Scientist: How does a nanobody grip a site made mostly of loops, where aromatic rings lie among acidic side chains and exposed backbone? The target is a phytocyanin domain-containing protein from Dendrobium.

Target sequence: MAQQRLWVALLVILLLKSKPTESNHYVVGDNEGWTYGVSSWPKGKVFYHNNVLVCMYEAVFNYQAGFHNVVRVNRHEYETCQPNPNSKTYDSGHDELRLKRGMNYFICSVPGHCHDGGMNISINAL

Starting nanobody: QVQLVESGGGLVQAEGSLRLSCLVSGDDYNLAAMGWYRQAPGKQREFVARIIWNGSTTYADSVRGRFTISKDNSKKTLYLQMGSLQPEDTAVYYCRLLGRGDYWGQGTQVTVSS

Computed backbone of the complex, before any changes:
């Protein structure tokens, strides 16, 4: 009884004090960043979702401002490269977007960049 | 504004070689994706090759190993070296630049005779 309550309390304290000691950022495209042909970058990688009680996990998009953008989209919009007109568009040149549990889809909506430029990624975050 | 001017097309015999050039004017060259597309009579325009700002290249399967895309940054010029040409390579070849906008050249005719 007391031992179980102590163990639970220590576990809760450990979880509350848990901070990402590793990089909690996935740098999209690695050193080359958010650029043409990035669609294959997620292949063979393992991604975790952002959980404020455990760890913060974000995708990081690095690019020259004014040249690209980042739009979080649903599956249909991803497959058609057609974002919802009301979607938030990130265009700062350095965008950090939290990963949700399950599928996360991102595109560049500058004309031609998604469909022909290969600037679309899908991330399954565990 | 970005402008693209192709040159180097012409008539060539099968198994021959040809080099296309595309002179780029404007601001987007340094960060752009650039490429070649072609359109044969009665067919849809198709992708041939792409090169991006960091030098990475992509080729259509039909031209891999025969064509080489390259660029000379000092001259702002995109090239397509076409080797082992076959009659099915006959088409109008278009230069394309994807920067902040999507830009196309006027095209240059390549005709491969048997």

Colleague: It has to cover greasy surfaces while giving polar groups partners in place of water. Every structure and change in binding here is computed, not measured. Numbering is sequential along each chain, not by an antibody scheme.

Scientist: Is the nanobody a worse binder after D28L and L31N in CDR1?

Colleague: Yes, it is predicted to bind far worse. Originally its Asp28 and Leu31 rest against target Phe67, with Leu31 also touching Gln64. The candidate has no reliable placement, so what the new residues do is unknown.

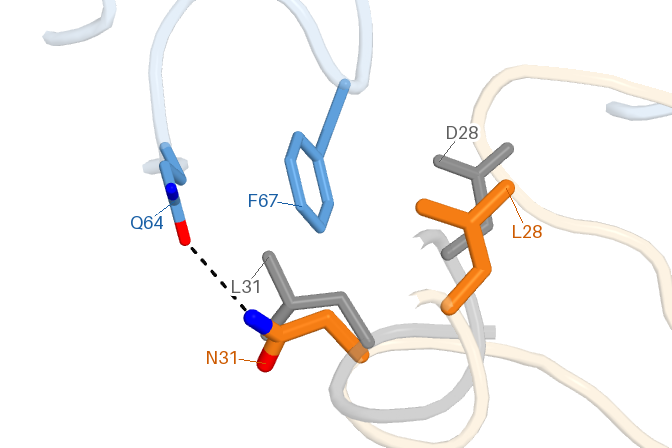
D28L and L31N by target Gln64 and Phe67, with old side chains gray, new ones orange and target residues blue. Here and below, any dashes link polar atoms that lie close in one sampled model; the text goes by what most predictions agree on, which may be fewer bonds.

Scientist: Do N30D and A33L, also in CDR1, favour or disfavour binding?

Colleague: They favour predicted binding, and this becomes the incumbent, the best design so far. Position 30 makes no lasting contact either way. Leu33 meets target Tyr36 as alanine did, and binder Leu98 gains contact with His113. Leucine may fill the space better, though the swaps are not separated.

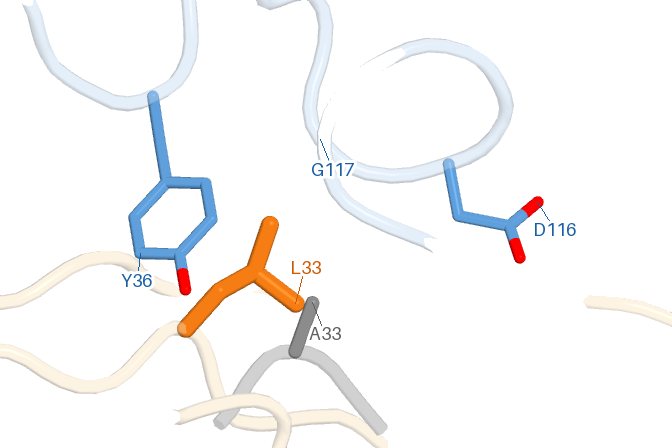
A33L near target Tyr36, Asp116 and Gly117.

Scientist: Which way would L33F, with R100G in CDR3, move binding?

Colleague: Sharply downward in the prediction. Leu33 lay against target Tyr36, and Arg100 against Gly66 and Phe67. No trustworthy complex emerges; crowding by phenylalanine and the loss of arginine's long chain are both plausible causes.

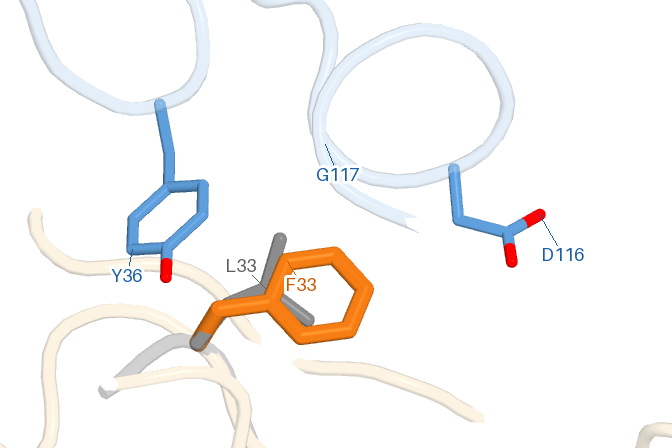
L33F near target Tyr36, Asp116 and Gly117.

Scientist: Would ordering L31F with L98I in CDR3 give me a better binder?

Colleague: No, expect a much worse one. Leu98 nestles against target Tyr36, Gly112 and His113, and its backbone hydrogen-bonds to Tyr36. Isoleucine branches nearer the backbone and might disturb that, but Leu31 changes too, and the model finds no convincing fit.

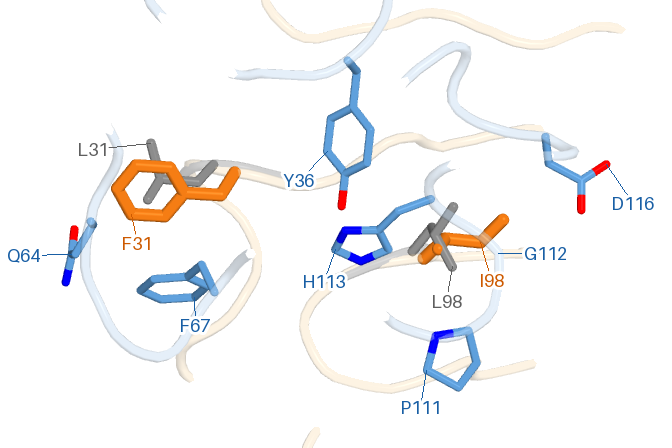
L98I and L31F among target Tyr36, Gln64, Phe67, Pro111, Gly112, His113 and Asp116.

Scientist: Is it worse after D28N and L31I?

Colleague: Yes, far worse as modelled. Ile31 keeps target Phe67 but loses Gln64, and Asn28 only grazes Phe67. Elsewhere, binder Leu33 gains Gly117 while Asn54 stops packing against Glu32. Being greasy may not suffice at 31.

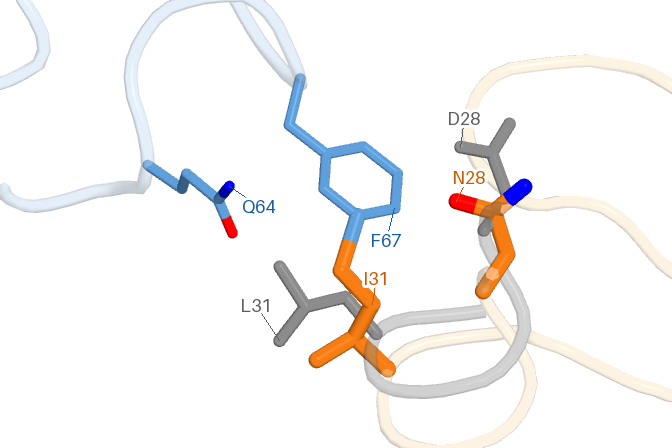
L31I and D28N beside target Gln64 and Phe67.

Scientist: What about M34L in CDR1 with S56R in CDR2?

Colleague: They favour computed binding and both carry forward. Neither old residue held the target, nor does Leu34. Arg56, however, forms a salt bridge with target Glu32 and a hydrogen bond to the Tyr36 backbone. That pairing probably outweighs the packing lost by binder Trp53 on Thr35 and Asn54 on Glu32, though Leu34 could help indirectly.

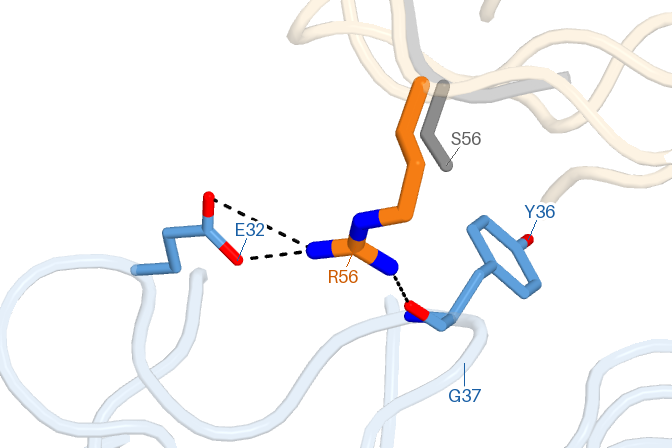
S56R near target Glu32, Tyr36 and Gly37.

Scientist: In what direction would L31I with R56I move binding?

Colleague: Steeply downward, by prediction. Ile56 cannot supply arginine's charge or hydrogen bond and loses touch with the target. Ile31 again misses target Gln64, and binder Arg100 leaves Gly66, so the blame may be shared.

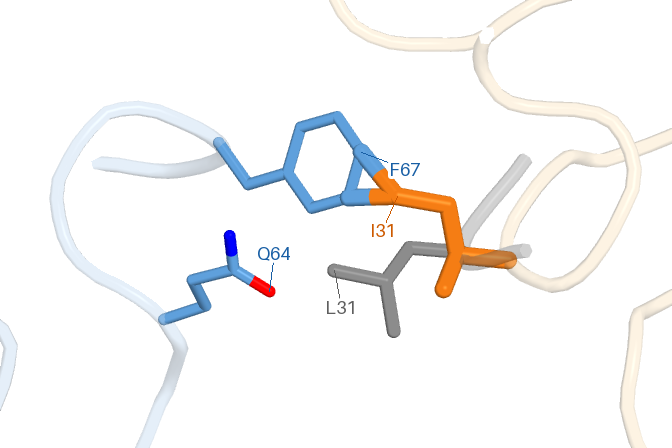
L31I beside target Gln64 and Phe67.

Scientist: Would Y29F in CDR1 give me a better binder?

Colleague: No, a predicted equivalent, so Tyr29 stays. Neither ring steadily touches the target, suggesting the hydroxyl is dispensable. Binder Leu98 loses packing on Tyr36, and Arg100 on Gly66, without evident cost.

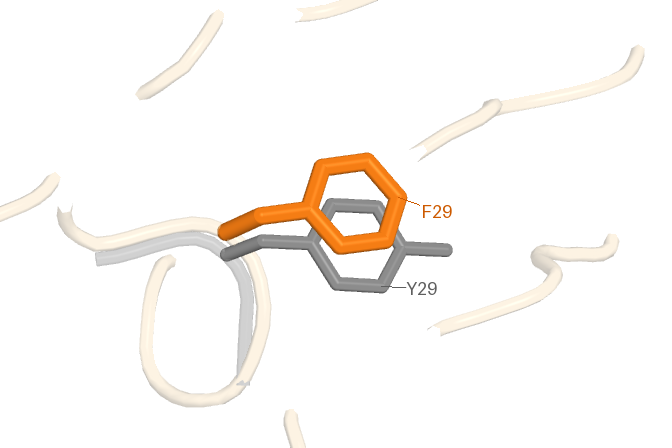
Y29F, with no target residue close enough to draw.

Scientist: Is binding worse after L31R, with N54G in CDR2?

Colleague: Yes, the model has it far worse. Arg31 keeps target Phe67 and hydrogen-bonds to Gln64. But Gly54 gives up asparagine's hydrogen bond to Glu32, and binder Trp53 loses its own to Thr35. The new bond apparently does not compensate.

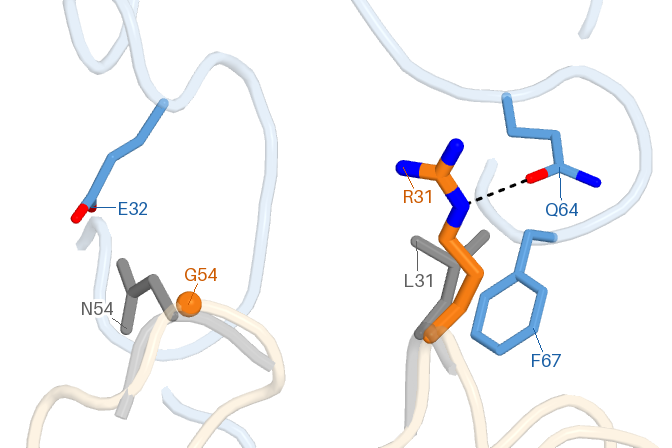
L31R and N54G with target Glu32, Gln64 and Phe67.

Scientist: Do D28S and L31V favour or disfavour binding?

Colleague: They strongly disfavour it in the prediction. Ser28 lets go of target Phe67, Val31 keeps Phe67 but not Gln64, and binder Arg100 leaves Gly66. The shorter side chains probably cover too little of this patch.

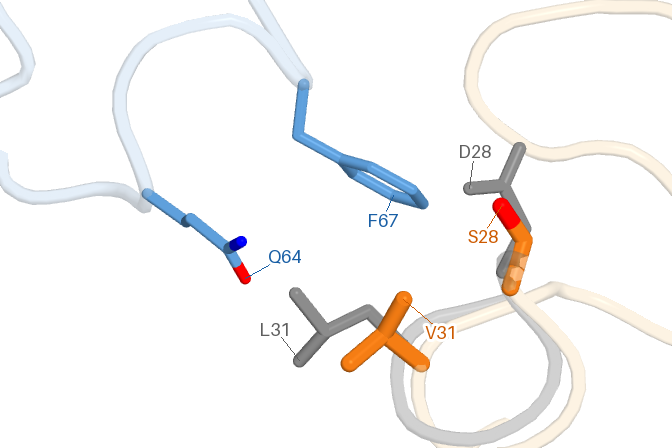
L31V and D28S beside target Gln64 and Phe67.

Scientist: Where would R50Y in CDR2 move binding?

Colleague: Upward as computed, making a new incumbent. Arg50 initially hydrogen-bonded to the target's Asp116 backbone but by now only brushes that residue. Tyr50 lightly touches Tyr36, Gly37, Asp116 and Gly117. Binder Arg56 gains packing on Glu32, while Arg100 leaves Gly66. Removing a poorly paired charge may be what helps.

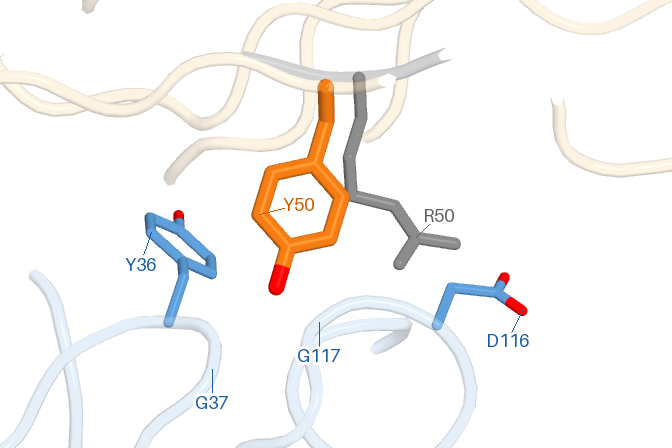
R50Y near target Tyr36, Gly37, Asp116 and Gly117.

Scientist: Would ordering D28N with L31F improve on that?

Colleague: No, expect a worse binder. Phe31 preserves contact with target Gln64 and Phe67, perhaps why this loss is milder than others involving 31. Asn28 loses Phe67, however, and binder Trp53 comes off Glu32.

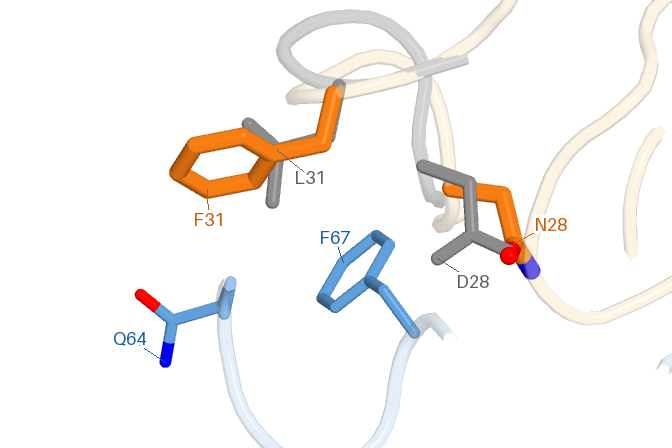
L31F and D28N beside target Gln64 and Phe67.

Scientist: Is it a worse binder after G99E in CDR3?

Colleague: Yes, far worse in the model. Glu99 retains glycine's backbone hydrogen bond to target His113 and adds contact with Phe67. Binder Arg100 regains Gly66, but Asp28 loses Phe67. An unpaired acid beside that ring may be costly, or the loop may need glycine's flexibility.

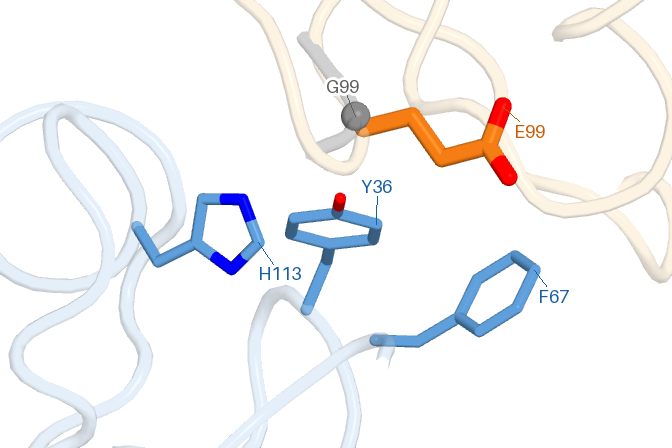
G99E among target Tyr36, Phe67 and His113.

Scientist: How do D28T and L33A affect binding?

Colleague: They heavily disfavour predicted binding. Thr28 just skims target Phe67, and binder Trp53 loses Glu32. Ala33 still touches Tyr36, presumably less fully than leucine. That fits the earlier gain with Leu33, though neither candidate isolates it.

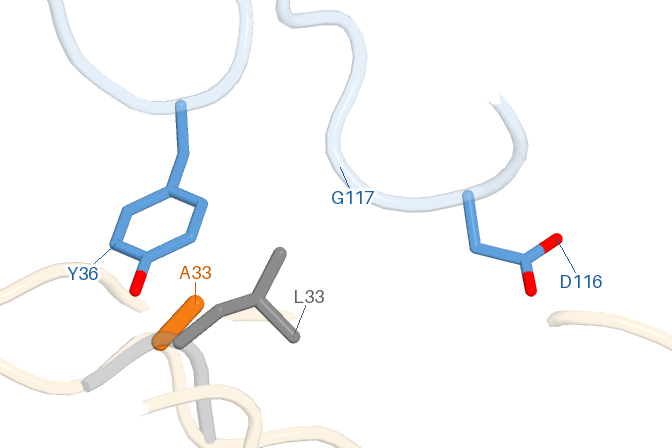
L33A near target Tyr36, Asp116 and Gly117.

Scientist: Which way would I52T in CDR2 with G99E move it?

Colleague: Far downward, by prediction. Ile52 lay against target Tyr36 and Gly99 bonded to His113, but this candidate has no dependable pose. G99E alone already fares badly, so threonine's effect is unknown.

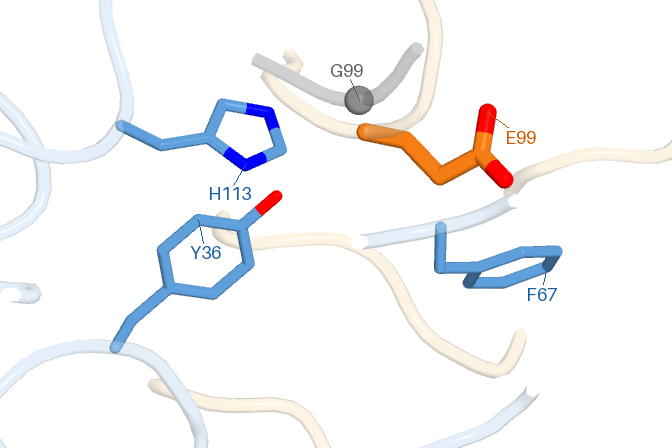
G99E with target Tyr36, Phe67 and His113.

Scientist: Would Y50N give me a better binder?

Colleague: No, an equivalent one as modelled, so Tyr50 stays. Of tyrosine's light contacts, Asn50 retains only target Asp116. The earlier gain therefore probably owes more to losing arginine than to adding a ring.

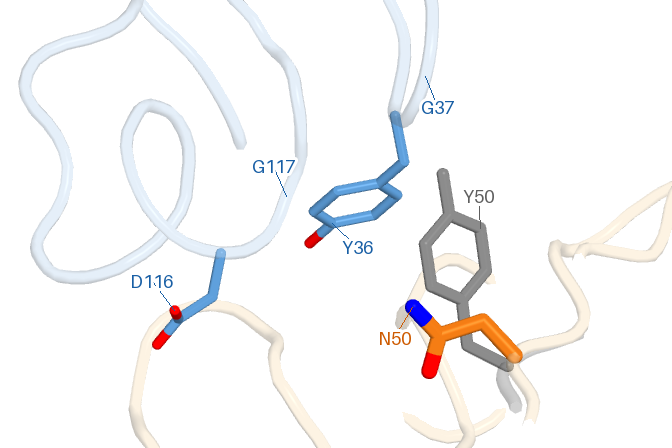
Y50N near target Tyr36, Gly37, Asp116 and Gly117.

Scientist: Is it worse after R100Y?

Colleague: Yes, it is expected to bind worse. Arg100 lay against target Phe67; Tyr100 reaches Gly66 and Val110 as well, while binder Asp28 loses Phe67. The broader contact doesn't explain the decline, though the lost charge might matter.

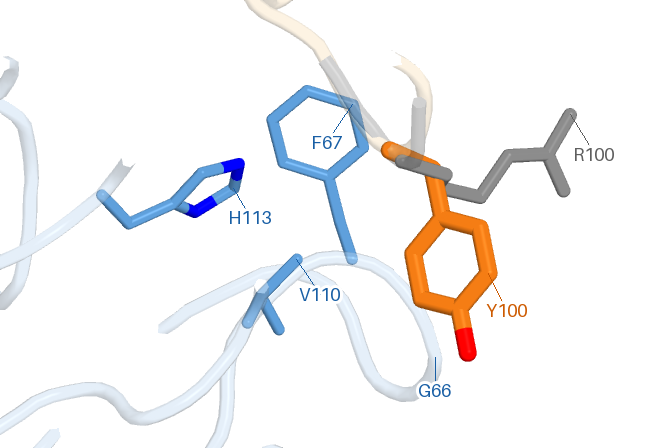
R100Y among target Gly66, Phe67, Val110 and His113.

Scientist: Which design is best overall?

Colleague: The one carrying N30D, A33L, M34L, R50Y and S56R. It is predicted to bind far better than the start, with a confidently modelled interface.

Its sequence: QVQLVESGGGLVQAEGSLRLSCLVSGDDYDLALLGWYRQAPGKQREFVAYIIWNGRTTYADSVRGRFTISKDNSKKTLYLQMGSLQPEDTAVYYCRLLGRGDYWGQGTQVTVSS

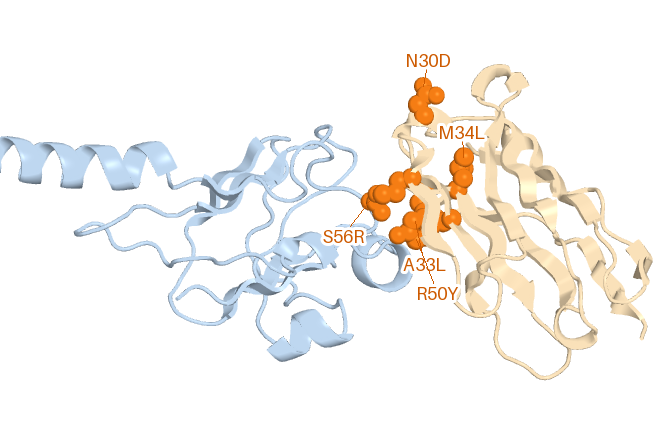
The final complex, target pale blue and binder pale orange, with side chains changed from the start as orange spheres.

Scientist: So what does this target want from a binder?

Colleague: The predictions favour aliphatic side chains around target Tyr36, supplied by binder Leu33, Ile52 and Leu98. The target's acids suit well-placed arginines: Arg56 for Glu32, and Arg96, never varied, for Asp116. Binder Asn54 and Trp53 add hydrogen bonds to Glu32 and Thr35, while the backbones of Leu98 and Gly99 bond to Tyr36 and His113.

Around target Phe67, they favour keeping binder Asp28, Leu31 and Arg100. Every candidate changing 28 or 31 fares worse, though always with a second swap. Position 50 does better with neutral tyrosine or asparagine than with arginine. Avoid glutamate at 99 and tyrosine at 100: both touch more of the target, yet lower predicted binding.